The surface our binder covers has two parts: the exposed edge of a β-strand and, beside it, a patch of helices with several small or nonpolar side chains. It belongs to a bacterial MaoC-like domain-containing protein, and the binder is an 84-residue miniprotein.

Here is the target: MTSSIVEAAIGTELPPLVKPPVTREQLHRYAEASGDYNPIHLDDEAARRVGLDGVIAHGMLSMAFLGQFIEQQIAAYPEALLAHLKVRFASMVRPGDVLTCRGRVTARSREPDGHERITIECWAENQRGERVTSGEAIVSLPSA

And here is the starting binder: MFDPEQGDPAIVAKSPSGEVEAPIRRSVSPEGLARARRRYRRRVRELEEESEEDVEVSLFVMFTDEDGDILFVRLGRARVRRRR

A model of the two together, with the target as the first chain:
Amino acid sequence: MTSSIVEAAIGTELPPLVKPPVTREQLHRYAEASGDYNPIHLDDEAARRVGLDGVIAHGMLSMAFLGQFIEQQIAAYPEALLAHLKVRFASMVRPGDVLTCRGRVTARSREPDGHERITIECWAENQRGERVTSGEAIVSLPSA
Amino acid sequence: MFDPEQGDPAIVAKSPSGEVEAPIRRSVSPEGLARARRRYRRRVRELEEESEEDVEVSLFVMFTDEDGDILFVRLGRARVRRRR
Repeated sequence: MTSSIVEAAIGTELPPLVKPPVTREQLHRYAEASGDYNPIHLDDEAARRVGLDGVIAHGMLSMAFLGQFIEQQIAAYPEALLAHLKVRFASMVRPGDVLTCRGRVTARSREPDGHERITIECWAENQRGERVTSGEAIVSLPSA
Repeated sequence: MFDPEQGDPAIVAKSPSGEVEAPIRRSVSPEGLARARRRYRRRVRELEEESEEDVEVSLFVMFTDEDGDILFVRLGRARVRRRR
């Protein structure tokens, strides 16, 4: 019933991904995975010393959520690839925030090698409707 | 414990304006990772010669963990200063 990314027309909004509330545990896991142990992500007092209300997520966390959003759109197509993801971080993300990833197809083209390139505008919104991260993804699909 | 050869490399350039650009390469082999490292070194050199703003350029590997979350693991980082 709902359009898949393979069949989505330009302008089609893709099924959103709603993440559970961001947790402090996720921030610790992300610090370990990324090697970014800046204490503003891990220690409320450290964050307050630089003028924040408490810890904030790494900017890359919401980019990772957008990556997951795109991967869900192509999960049924093992040969499809998230080839490129470009983002802009507009607002901070805090523990407790609920991010919803949304996106729409903005372009489709066929490359000389027969692969299709699908361009997707995407963004993460918090529970207040604010876009905390905006981006553009490119998915590469082999020819049918 | 993360095995870099099991993830997808990404090269990320991050500017003071907050713009981030990350090409994602699907690679699950030592050869793919080696190509990504060479491309990363080339990107750093290009920015050292041409960048109009300070840029941090990182090489990441992207994984899906057991909970379905995508993690970026940093393999390298370079800070490139704006040319004068």

All the structures are computed, and every change in binding is a model's judgment of the interface, not a measurement.

At the outset, the binder's second strand runs along the target's edge strand. Binder residues Gly18, Val20, Ala22 and Ile24 make backbone hydrogen bonds to the target's Phe89, Val87, Leu85 and Ala83, while the binder's third and fourth strands meet the helices. We compare each variant with the running best, and every replacement is in the binder.

We begin with P23F, in the pairing strand, where proline rests against the target's His84. Predicted affinity rises sharply, and this becomes the running best. Phe23 touches the same histidine, so no new partner explains the gain. More likely, the benefit lies in removing proline, which lacks an amide hydrogen and fits poorly in a regular strand.

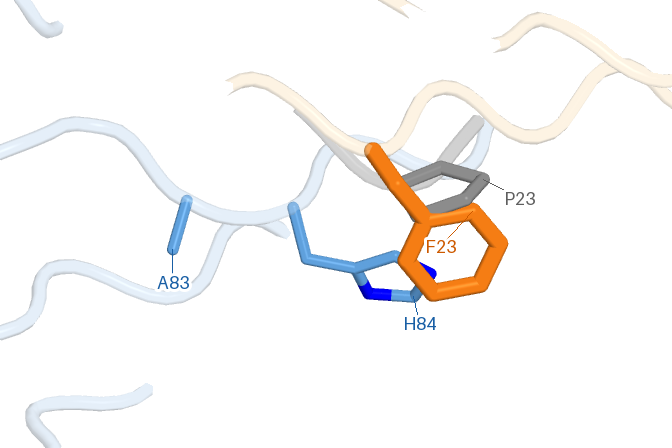
P23F beside the target's Ala83 and His84, with the old side chain in gray, the new one in orange and target residues in blue. In every panel, a dashed line is a polar contact in that particular model; a bond that most other predictions lack is treated as absent in the text.

Over on the fourth strand we try I70M. The isoleucine lies on the target's helical Ala64, Gly67 and Gln68. The replacement is predicted to stabilize the complex, and we keep it. Methionine meets the same residues, but its flexible, unbranched chain may settle better onto the shallow surface left by alanine and glycine. Elsewhere, the binder's Ile24 gains contact with the target's Ala83, though its Asp8 comes near the like-charged Glu71.

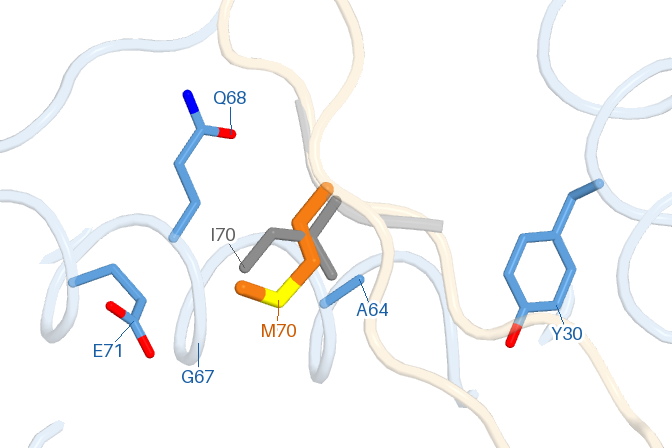
I70M with the target's Tyr30, Ala64, Gly67, Gln68 and Glu71.

M70F puts a ring in place of that methionine over Ala64, Gly67 and Gln68. It comes out behind in the prediction. Phe70 keeps those contacts and also reaches the target's Glu71, but a rigid ring probably follows the helix less comfortably. Methionine stays.

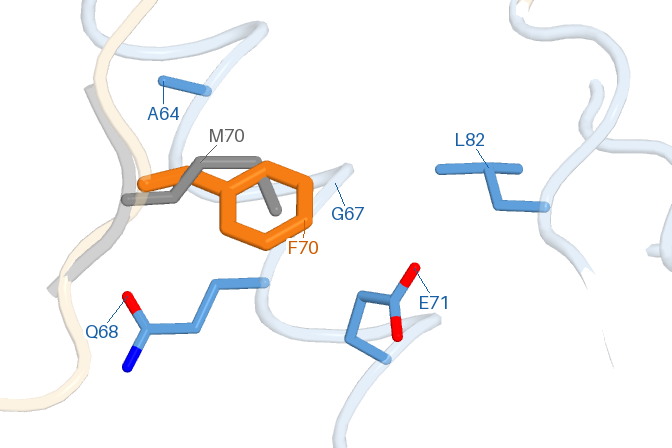
M70F with the target's Ala64, Gly67, Gln68, Glu71 and Leu82.

Now A10W, in the first strand, where alanine has no lasting contact with the target. This is predicted to be helpful, and it joins the running best. Trp10 reaches the target's Met63, Leu82 and Leu85, plausibly covering a hydrophobic patch between helix and strand. The binder also gains backbone hydrogen bonds from Gly18 to the target's Phe89 and from Phe72 to its Ser34, and Asp8 leaves Glu71.

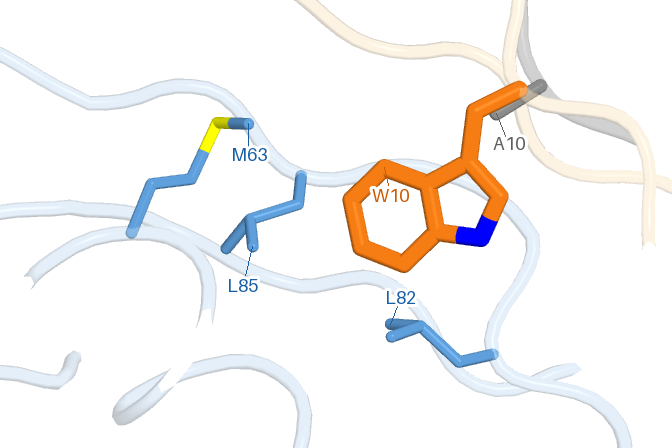
A10W with the target's Met63, Leu82 and Leu85.

F72M replaces a ring that sits among the target's Tyr30, Met60 and Ala64, with its backbone bonded to Ser34. Predicted affinity falls, so we keep phenylalanine. Met72 retains the backbone bond, Tyr30 and Met60 but loses Ala64, while the binder's Trp10 slips off Leu82 and its Met70 off Gly67. The broad ring seems to fill this space better and may steady its neighbors.

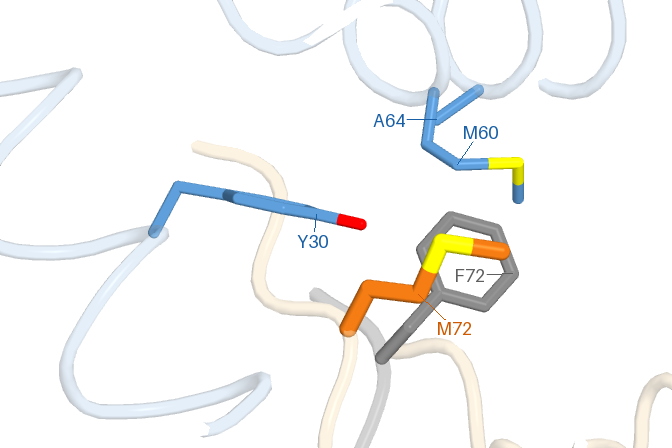
F72M with the target's Tyr30, Met60 and Ala64.

S51A changes a loop serine that stays clear of the target. The predicted effect is neutral. Alanine makes no contact either, so there is presumably little to gain or lose, and the running best stands.

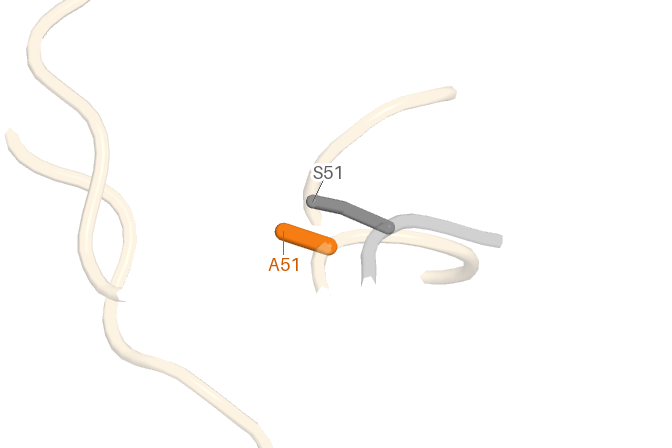
S51A, with no target residue close enough to be drawn.

With F60Y we add a hydroxyl to a third-strand ring that leans on the target's Met60. The replacement is predicted to be harmless, though no improvement, and we leave it out. Tyrosine holds the same contact, which suggests that the shared ring does the work.

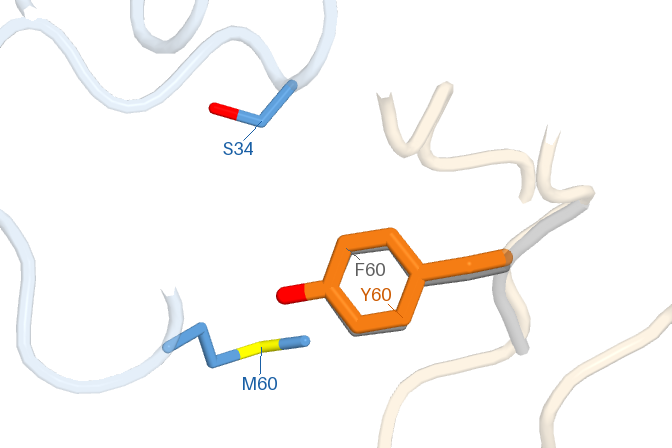
F60Y with the target's Ser34 and Met60.

I11V trims an isoleucine next to the binder's Trp10 that does not itself engage the target. Predicted affinity holds steady. Valine is also out of contact, as we might expect when neighboring side chains point to opposite faces of a strand. Ile11 stays.

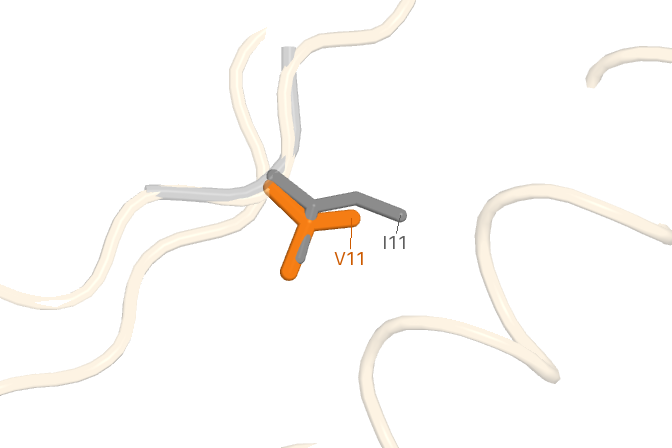
I11V, with no target residue near enough to show.

At the end of the pairing strand, R25L replaces an arginine that only grazes the target's Leu81. The two designs come out level in the prediction, and we keep arginine. Leucine loses even that faint contact, which apparently contributes little.

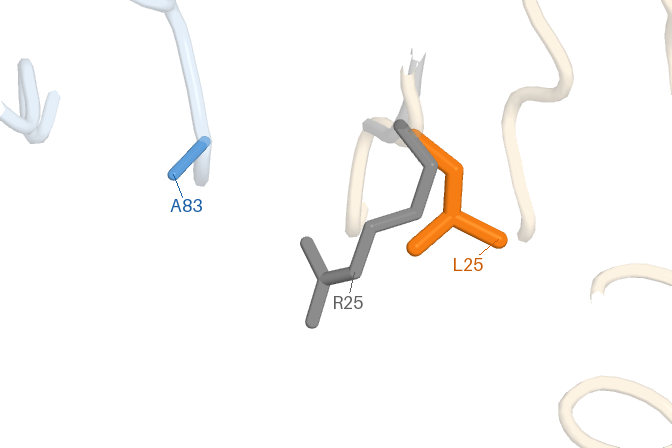
R25L with the target's Ala83.

F23N swaps the ring lying against the target's His84 for a small polar group. Predicted affinity is essentially unchanged, and Phe23 stays. Asparagine merely brushes Ala83 and His84. That supports the idea that the earlier gain came from losing proline more than from adding a ring.

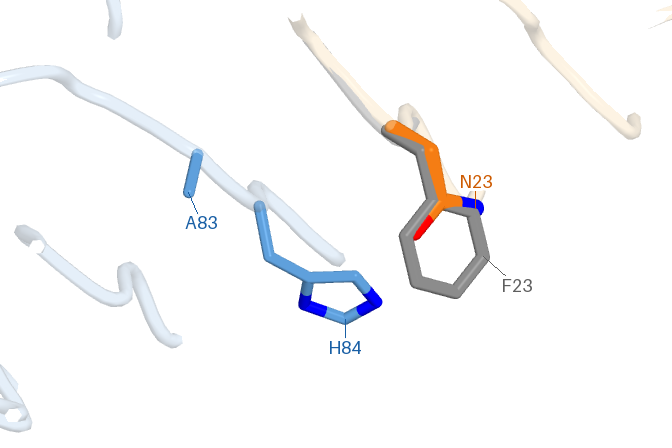
F23N with the target's Ala83 and His84.

Consider E19Y. In the running best, this glutamate lies along the target's Arg88 and forms a salt bridge with it. The variant is predicted neither to stabilize nor to destabilize the complex, and is not carried forward. Tyrosine still rests on the arginine, without the charge pair. A bridge on the surface may be worth little, since water competes for both charges.

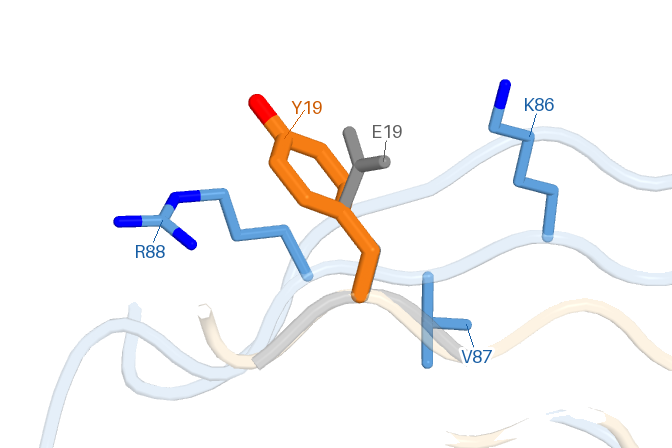
E19Y with the target's Lys86, Val87 and Arg88.

Next door, G18N adds a side chain to a glycine whose backbone bonds to the target's Phe89. In the prediction, it is a tie. Asn18 preserves that bond, which needs no particular side chain, although the binder's Val20 loses its packing against Val87. We retain glycine.

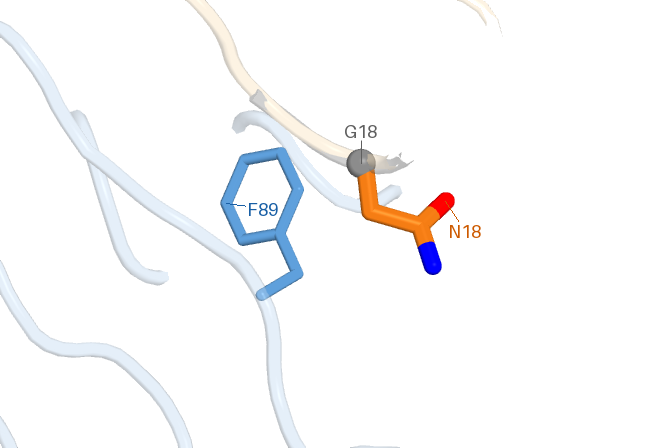
G18N with the target's Phe89.

M70L exchanges the methionine, now lying over the target's Ala64 and Gly67, for a branched residue of similar size. This is predicted to be harmful, and we set it aside. Leu70 touches Ala64 and Gln68 but misses Gly67, and the binder's Asp8 again approaches Glu71. Methionine now leads isoleucine, phenylalanine and leucine, which suggests that a slender, adaptable shape matters beyond simple hydrophobicity.

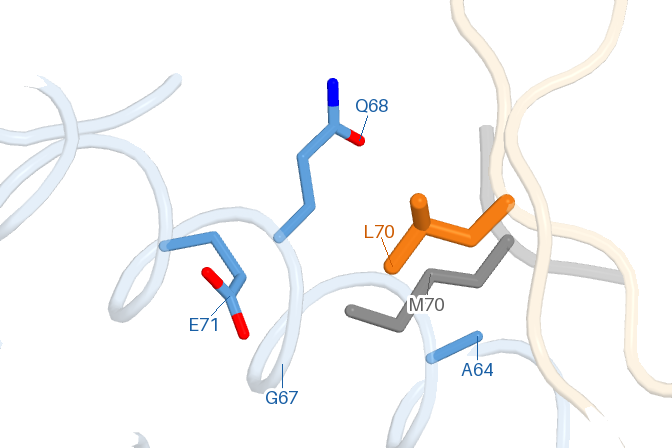
M70L with the target's Ala64, Gly67, Gln68 and Glu71.

F23D puts a negative charge where the ring meets the target's His84. Predicted affinity hardly moves, so the running best is unchanged. Like asparagine, aspartate only skims Ala83 and His84, and close packing here again looks dispensable.

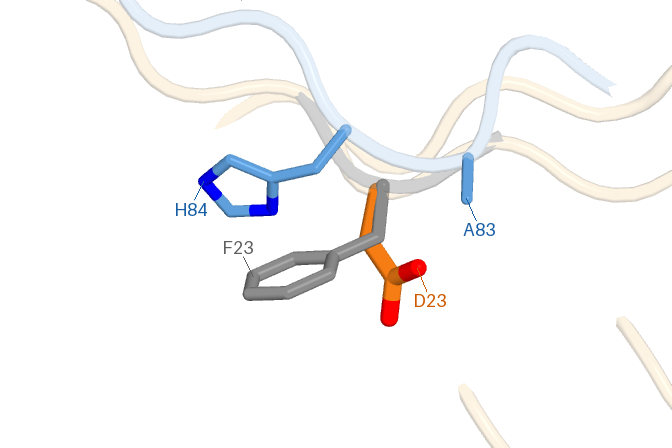
F23D with the target's Ala83 and His84.

One residue along is I24Y. The isoleucine nestles against the target's Leu82, Ala83 and His84, and its backbone bonds to Ala83. This replacement is predicted to destabilize the complex severely, and we drop it. Tyr24 contacts Glu71, Leu81 and Leu82 and makes a hydrogen bond to Glu71, but the backbone bond to Ala83 is gone. The larger side chain probably pries open this end of the strand pairing, at a cost the new bond cannot repay.

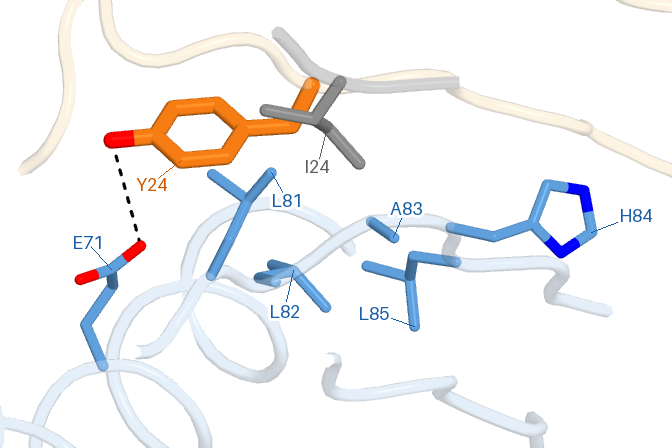
I24Y with the target's Glu71, Leu81, Leu82, Ala83, His84 and Leu85.

W10L puts a smaller hydrophobic residue in place of the tryptophan spanning the target's Met63, Leu82 and Leu85. The variant comes out far behind in the prediction, so tryptophan stays. Leu10, like the original alanine, has no persistent hold on the target, and the binder's Ile24 loses contact with His84. It appears to take a large side chain to reach this patch.

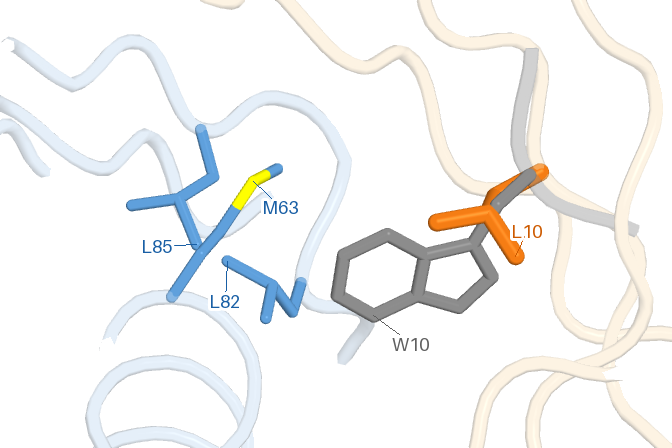
W10L with the target's Met63, Leu82 and Leu85.

F23W enlarges the ring against the target's His84. It is predicted to make no real difference, and we stay with phenylalanine. Tryptophan rests on the same histidine. With small, large, polar and charged residues faring alike, escaping proline remains the likeliest explanation at this position.

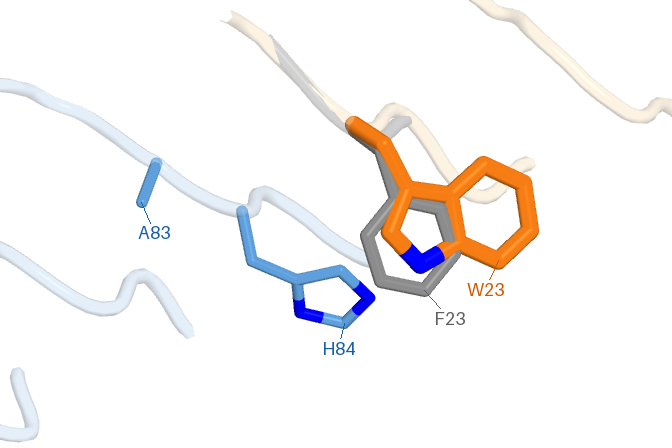
F23W with the target's Ala83 and His84.

E19Q removes the charge from the glutamate paired with the target's Arg88 while keeping its shape. Predicted affinity stays about where it was, and we keep glutamate. Gln19 makes only glancing contact with Lys86, Val87 and Arg88. As with tyrosine, the salt bridge seems expendable.

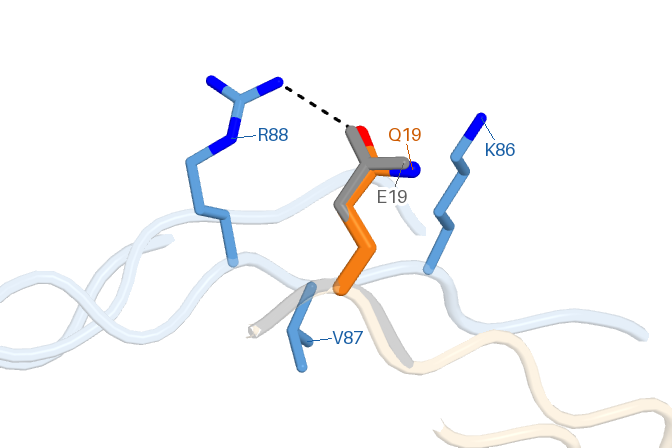
E19Q with the target's Lys86, Val87 and Arg88.

The best design overall is therefore A10W/P23F/I70M. It comes out far ahead of the start in the prediction, and its interface is modelled with confidence.

Here is its sequence: MFDPEQGDPWIVAKSPSGEVEAFIRRSVSPEGLARARRRYRRRVRELEEESEEDVEVSLFVMFTDEDGDMLFVRLGRARVRRRR

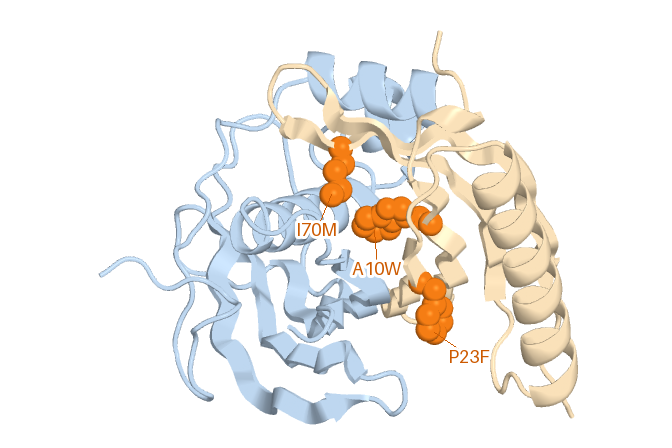
The whole final complex, with the target in pale blue, the binder in pale orange and the side chains that differ from the start as orange spheres.

So what does this target want? The predictions favor a regular binder strand, with backbone bonds from positions 18, 20, 22 and 24 to the target's edge between Ala83 and Phe89. Position 23 accepts varied side chains but should avoid proline, and position 24 does much better with compact isoleucine than with bulky tyrosine.

Beside that strand, they favor three hydrophobic side chains of distinct shapes. Tryptophan at 10 reaches the target's Met63, Leu82 and Leu85; flexible methionine at 70 lies over Ala64 and Gly67; and phenylalanine at 72 sits among Tyr30, Met60 and Ala64. Avoid shrinking 10, putting a branched or aromatic residue at 70, or giving up the ring at 72. Either ring tried at 60 serves against the target's Met60, and the replacements at 11, 18, 19, 25 and 51 leave predicted binding much as it is.